The target was a bacterial acyl carrier protein: MQEKLLDIINSIKRNKFEDQFLELKPEQQLREDLNFDSFDLAELTVKIEEEFGVDIFEDGLVNSVHEIYAKL

The starting antibody Fv, numbered sequentially along each chain: VH: QVQLVQSGAEVKKPGASVKVSCKASGYLLKSYTIHWVRQAPGQGLEWIGKIKSSDSETHFNQKFEDRATLTVDRSTSTVYMELSSLRSEDTAVYYCAKERMLTLPYWGQGTTVTVSS VL: DIQMTQSPSSLSASVGDRVTITCRTSGNINGVLAWYQQKPGKAPKLLIYNAVVLQDAVPSRFSGSGSGTDYTLTISSLQPEDFATYYCQHIDRYSLTFGGGTKVEIK

Here is the predicted structure of the unmutated complex.
Amino acid sequence: MQEKLLDIINSIKRNKFEDQFLELKPEQQLREDLNFDSFDLAELTVKIEEEFGVDIFEDGLVNSVHEIYAKL
Amino acid sequence: QVQLVQSGAEVKKPGASVKVSCKASGYLLKSYTIHWVRQAPGQGLEWIGKIKSSDSETHFNQKFEDRATLTVDRSTSTVYMELSSLRSEDTAVYYCAKERMLTLPYWGQGTTVTVSS
Amino acid sequence: DIQMTQSPSSLSASVGDRVTITCRTSGNINGVLAWYQQKPGKAPKLLIYNAVVLQDAVPSRFSGSGSGTDYTLTISSLQPEDFATYYCQHIDRYSLTFGGGTKVEIK
Repeated sequence: MQEKLLDIINSIKRNKFEDQFLELKPEQQLREDLNFDSFDLAELTVKIEEEFGVDIFEDGLVNSVHEIYAKL
Repeated sequence: QVQLVQSGAEVKKPGASVKVSCKASGYLLKSYTIHWVRQAPGQGLEWIGKIKSSDSETHFNQKFEDRATLTVDRSTSTVYMELSSLRSEDTAVYYCAKERMLTLPYWGQGTTVTVSS
Repeated sequence: DIQMTQSPSSLSASVGDRVTITCRTSGNINGVLAWYQQKPGKAPKLLIYNAVVLQDAVPSRFSGSGSGTDYTLTISSLQPEDFATYYCQHIDRYSLTFGGGTKVEIK
């Protein structure tokens, strides 16, 4: 679960030629800490849906790693 | 890949109720949220409310909160919208739409409800 | 709750024109905004989500921009099939709001 989410996030970082993470911390914010823009968030959501079968935004906007975990 | 098929047109008198069905097929997820949106002739889009299939949690536009009821039959993947105490201004096309990623990419074909004396 | 003010309410344009439609919100919506196209007798069709992301199969002449409370839909070179009514939309956990619509007519 956490390893698969890390892989998804790092795939987005690789496509942007940005540094990858060794681990994710629950408090990390998607925009401010992961540097995700609206395009990245759309890609993230699609990849999470494919991997986990969940639309993480069904209950509203999520902004942090722990909020993603709470939906998985 | 998701299709929403709605029940047929309705003609009602003021004071009556109408119940419109919306059957979802081709769904990929265990939980899905269906919105209801209406459009009076020559007017814009007006949100009525939504229902989450997994727990039947509902939220409504305050304008409709006292008259609208949303229900879901999970075994048939069918959502129902009931609007009571109909008035002539409720004459509209009623749409169901399935939410995905904070937007509505999938829409039913619409159901015309006509309220007249 | 968030109010959506869409402008203009209508406009006339020629094929090939650059068309700009704006949506202003009563509070910051953090880019949670979609644009729809609707033709008479049809359900709305999603064009853009997350303010800037094109939905699949939408022509690249459509683009979205903006942040905070001010958002824009642009059609870079208007085509005959683009004459329609356009709506912006915001959604959160509790509610969904549409803008009032912009009717794009042929000049």

All structures and effects described here come from a structural model and are plausible predictions, untested by experiment.

## Step 1: N30G and R93E

Light-chain N30, which grazed target R31 and L61, became glycine. Light-chain R93, which held target D59 by a salt bridge and a backbone hydrogen bond, became glutamate. The pair was predicted to be severely damaging. The model could not place the antibody reliably, leaving the cause unclear.

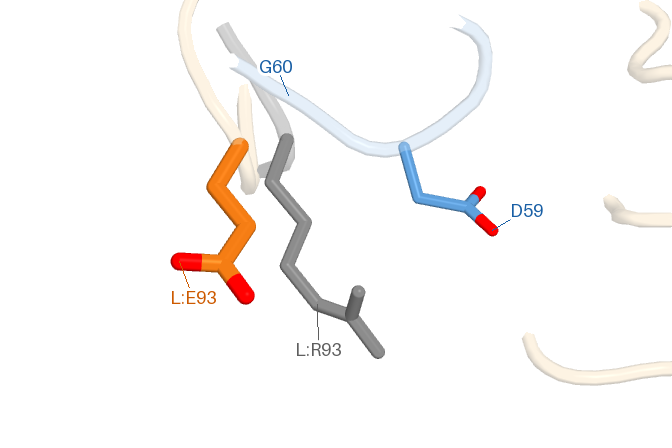
Light-chain R93E near target D59 and G60, with the old side chain gray, the new one orange and target residues blue. Throughout, dashed lines are the polar contacts of just the one model drawn; the text counts only contacts that most of the models share.

## Step 2: E99D and V32G

Heavy-chain E99D shortened an acid that brushed target D55, F57 and E58, while light-chain V32G removed a side chain resting on target L61. The predicted effect was damaging. D99 sat near the like-charged D55 and G32 made no lasting contact, so repulsion, lost packing or both may have contributed.

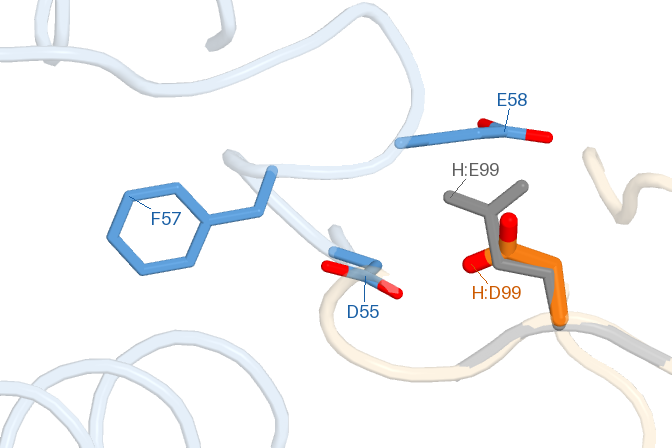
Heavy-chain E99D with target D55, F57 and E58.

## Step 3: M101N and L102M

Both mutations lay in heavy-chain CDR-H3, where M101 packed against target T45 and V46 and L102 against F57 and G60. Together they were predicted to be damaging. N101 kept the backbone hydrogen bond to target D55 but traded V46 for F57, and M102 traded G60 for L61. A polar amide may have suited this largely nonpolar surface poorly.

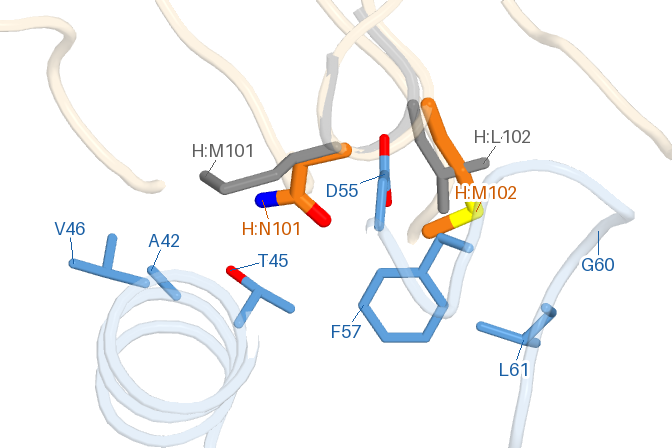
Heavy-chain M101N and L102M among target T45, V46, D55, F57, G60 and L61.

## Step 4: V53S

Light-chain V53, which lay against target F39 and A42, became serine. This alone was predicted to be highly damaging, and no dependable binding arrangement emerged. A small hydroxyl was probably a poor substitute for valine's methyl groups on this hydrophobic patch of helix.

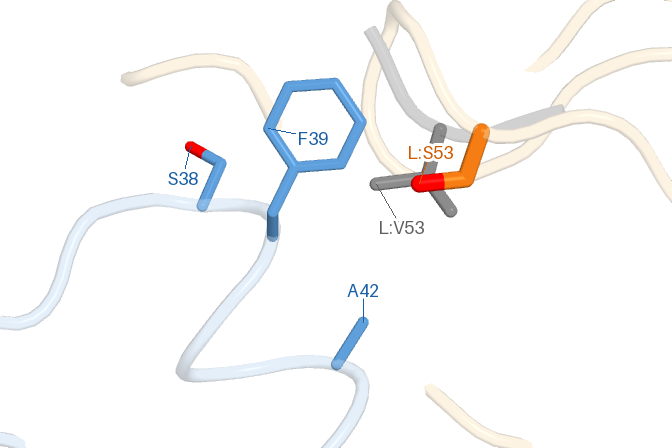
Light-chain V53S beside target S38, F39 and A42.

## Step 5: N50Q

Light-chain N50Q lengthened a CDR-L2 amide that hydrogen-bonded to the backbone of target S38. It was predicted to be advantageous and gave a new lead. Q50 lost that bond and only skimmed target S38 and F57, so the contacts did not explain the gain.

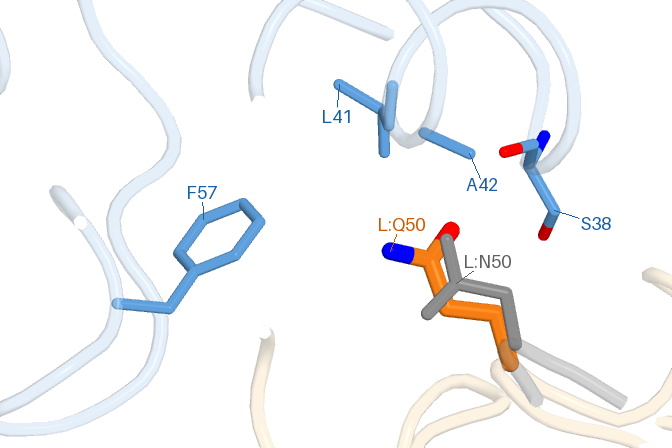
Light-chain N50Q with target S38, L41, A42 and F57.

## Step 6: E99N and G31E

Heavy-chain E99, at the edge of target D55, F57 and E58, became asparagine, and light-chain G31, which had no stable contact, became glutamate. Predicted to be advantageous, both mutations joined the current lead. N99 hydrogen-bonded to the backbone of target E58 and E31 to target S38, although light-chain V53 lost contact with S38. Removing a negative charge beside an acidic loop plausibly helped, but either mutation could have driven the gain.

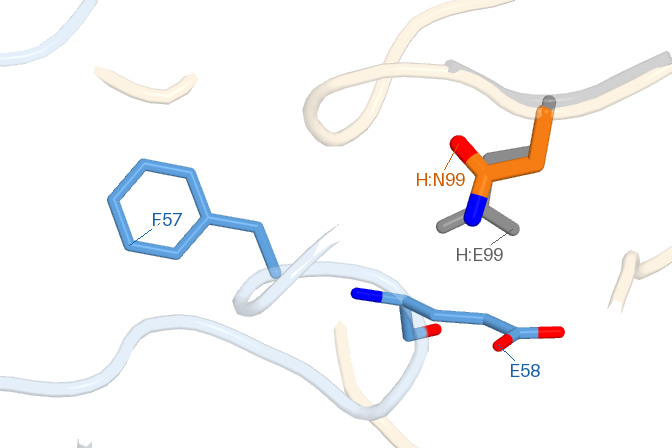
Heavy-chain E99N next to target F57 and E58.

## Step 7: L102Y and E31R

Heavy-chain L102Y enlarged the residue covering target F57, G60 and L61, and light-chain E31R reversed the charge of the partner of target S38. The prediction was strongly damaging. Y102 added hydrogen bonds to the target backbone at F57, G60 and V62, but heavy-chain Y32 lost its bond to target E58 and heavy-chain K52 its packing there. The new arginine also faced target R31, suggesting repulsion.

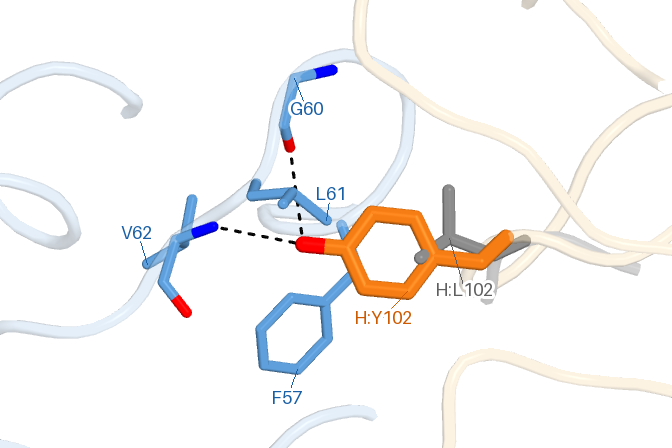
Heavy-chain L102Y against target F57, G60, L61 and V62.

## Step 8: N30M

Light-chain N30, still only grazing target R31 and L61, became methionine. The mutation was predicted to be tolerated, and the current lead stood. M30 packed against L61, but this extra nonpolar contact apparently added little.

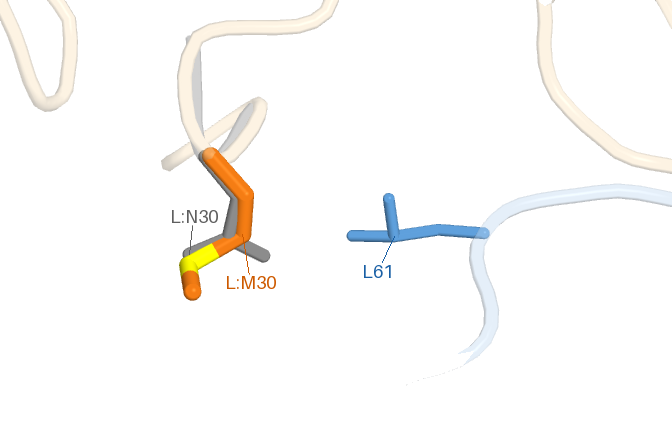
Light-chain N30M beside target L61.

## Step 9: Y27G and V52I

Heavy-chain Y27G removed a ring with no persistent target contact, and light-chain V52I enlarged a residue touching target F39. The pair was predicted to be tolerated, without displacing the current lead. G27 remained out of contact, while I52 kept F39 and reached S38. Light-chain E31 lost its bond to S38, so that bond was either dispensable or offset by new packing.

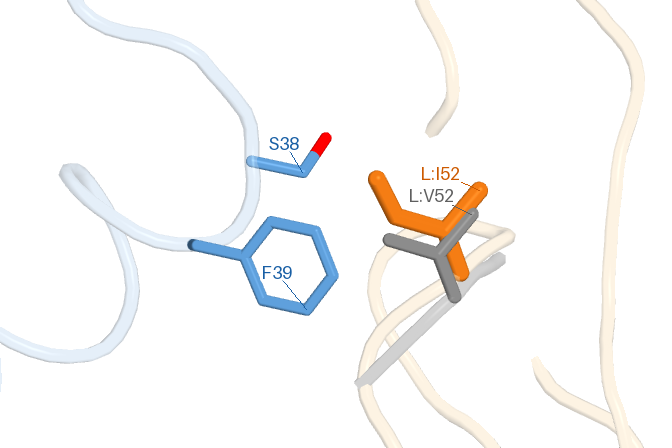
Light-chain V52I with target S38 and F39.

## Step 10: Y32K and E31N

Heavy-chain Y32, which made a backbone hydrogen bond with target E58, became lysine, and light-chain E31, bonded to target S38, became asparagine. This combination was predicted to be very damaging. N31 preserved its bond, but K32 scarcely reached E58, and heavy-chain L29 came off target E49, G53 and V54. The tyrosine may have been bracing CDR-H1.

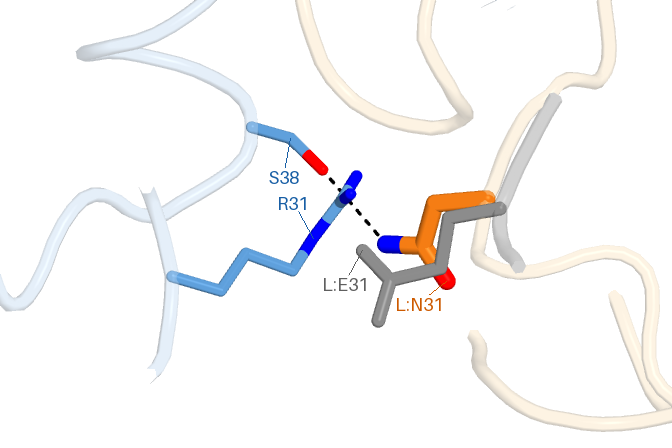
Light-chain E31N near target R31 and S38.

## Step 11: L102Y and E31H

Heavy-chain L102Y again altered the residue over target F57, G60 and L61, now with light-chain E31H replacing the partner of target S38. Here too the predicted result was severely damaging. H31 leaned on target R31 and Y102 formed the same hydrogen bonds as in step 7, while heavy-chain Y32 and K52 lost the same contacts with target E58. The repetition suggested that the bulky ring disturbed the grip on E58, though L102Y was never tested alone.

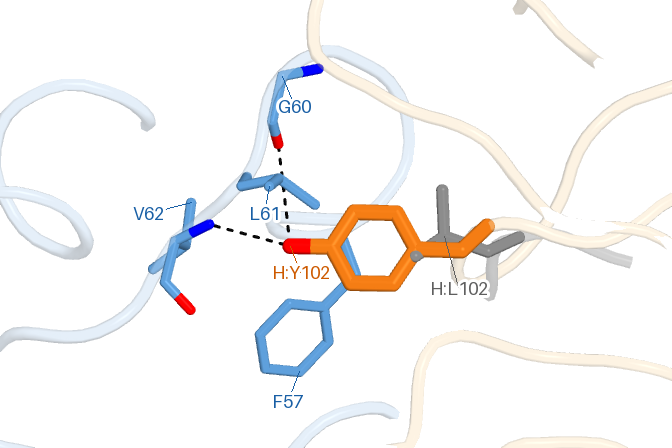
Heavy-chain L102Y with target F57, G60, L61 and V62.

## Step 12: K52G and N99R

Heavy-chain K52G removed a lysine that packed on target E58 and salt-bridged D59, while heavy-chain N99R replaced the amide bonded to the E58 backbone. The exchange was predicted to be markedly damaging. R99 kept that bond and bridged both acids, but G52 lost contact and heavy-chain Y32 released E58. Where the positive charge sat seemed to matter more than simply forming salt bridges.

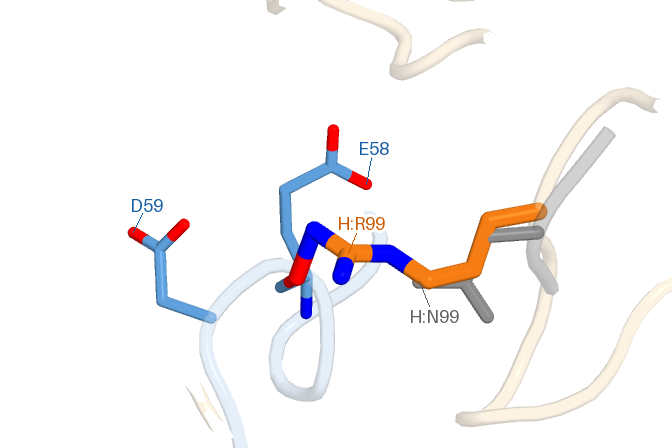
Heavy-chain N99R facing target E58 and D59.

## Step 13: R93E and L96A

Light-chain R93, which packed on target D59 and bonded to its backbone but lay near target K71, became glutamate. Light-chain L96, with no sustained contact, became alanine. The pair was predicted to be advantageous and was carried forward. E93 kept only the packing on D59, while heavy-chain M101 gained target L41 and F57, and light-chain N30 settled against target L61. Relief of repulsion from K71, or room freed by A96, may have helped. The result in step 1 therefore depended on N30G or on the earlier background.

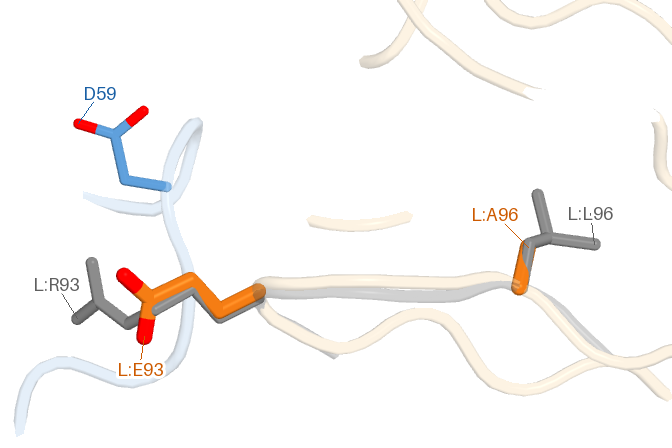
Light-chain R93E and L96A, with target D59.

## Step 14: S31T and Y32S

Heavy-chain S31 and Y32, both hydrogen-bonded to target E58, became threonine and serine. The change was predicted to be heavily damaging. Both bonds vanished, and heavy-chain L29 left target G53, V54 and D55. A new salt bridge between light-chain E31 and target R31 evidently could not make up for the loosened CDR-H1.

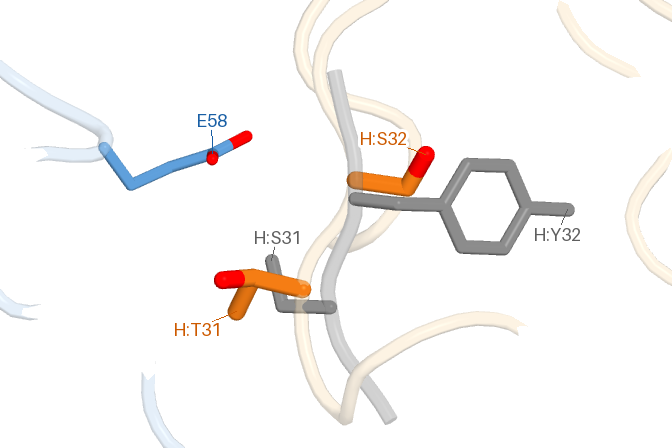
Heavy-chain S31T and Y32S beside target E58.

## Step 15: Y32Q and L102M

Heavy-chain Y32Q replaced the tyrosine whose backbone bond held target E58, and heavy-chain L102M changed the leucine over target F57 and G60. These mutations were predicted to be damaging. M102 kept its packing and added target L61, but Q32 lost the bond and heavy-chain L29 slipped off target V54. Every replacement of Y32 had now produced this pattern, though always alongside another mutation.

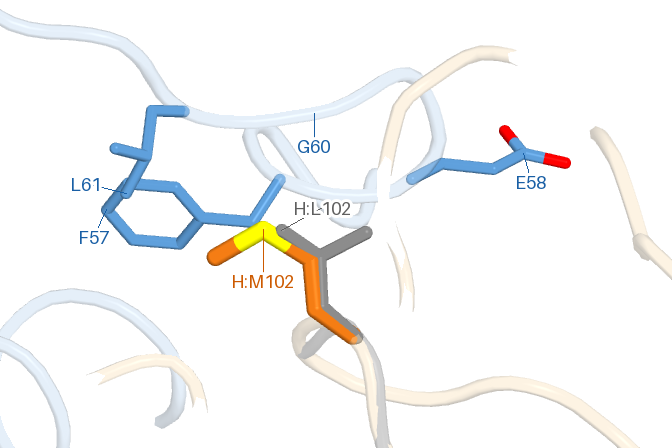
Heavy-chain L102M near target F57, E58, G60 and L61.

## What the target favored

The best design came from step 13 and carried heavy-chain E99N and light-chain G31E, N50Q, R93E and L96A. It was predicted to be far better than the start, with a confidently modelled interface.

Its sequence: VH: QVQLVQSGAEVKKPGASVKVSCKASGYLLKSYTIHWVRQAPGQGLEWIGKIKSSDSETHFNQKFEDRATLTVDRSTSTVYMELSSLRSEDTAVYYCAKNRMLTLPYWGQGTTVTVSS VL: DIQMTQSPSSLSASVGDRVTITCRTSGNINEVLAWYQQKPGKAPKLLIYQAVVLQDAVPSRFSGSGSGTDYTLTISSLQPEDFATYYCQHIDEYSATFGGGTKVEIK

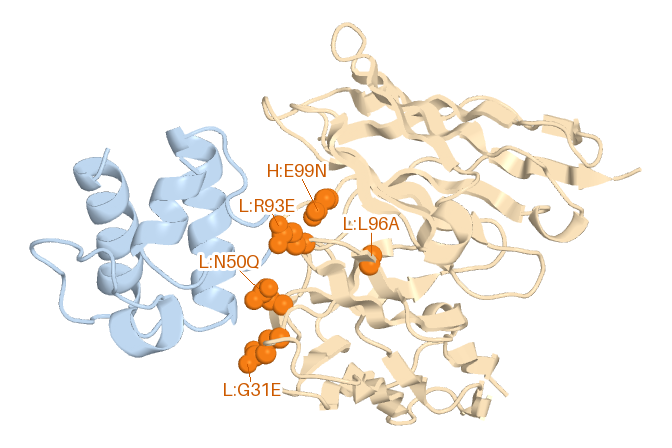
The final complex, with the target pale blue, the binder pale orange and side chains that differ from the start as orange spheres.

The predictions favored a precise polar grip on target E58 and D59, supplied by heavy-chain S31, Y32, T33 and K52, with heavy-chain R100 pairing with target E49. Neutral asparagine suited heavy-chain position 99, although its hydrogen bond did not persist in the final model.

Around that grip, they favored moderately sized nonpolar side chains. Heavy-chain L29 covered target G53 to D55, M101 covered L41, A42, T45 and F57, and L102 lay over F57 and G60. Light-chain V53 covered target F39 and A42, and V32 met L61. Light-chain positions 30 and 52 accepted larger hydrophobic residues, while the lead had glutamine at 50 and glutamate at 31 and 93.

The clearest thing to avoid was serine at light-chain 53. Paired mutations also argued against replacing heavy-chain Y32 or K52, or putting tyrosine at heavy-chain 102. New contacts never compensated in the predictions when the hold on target E58 loosened.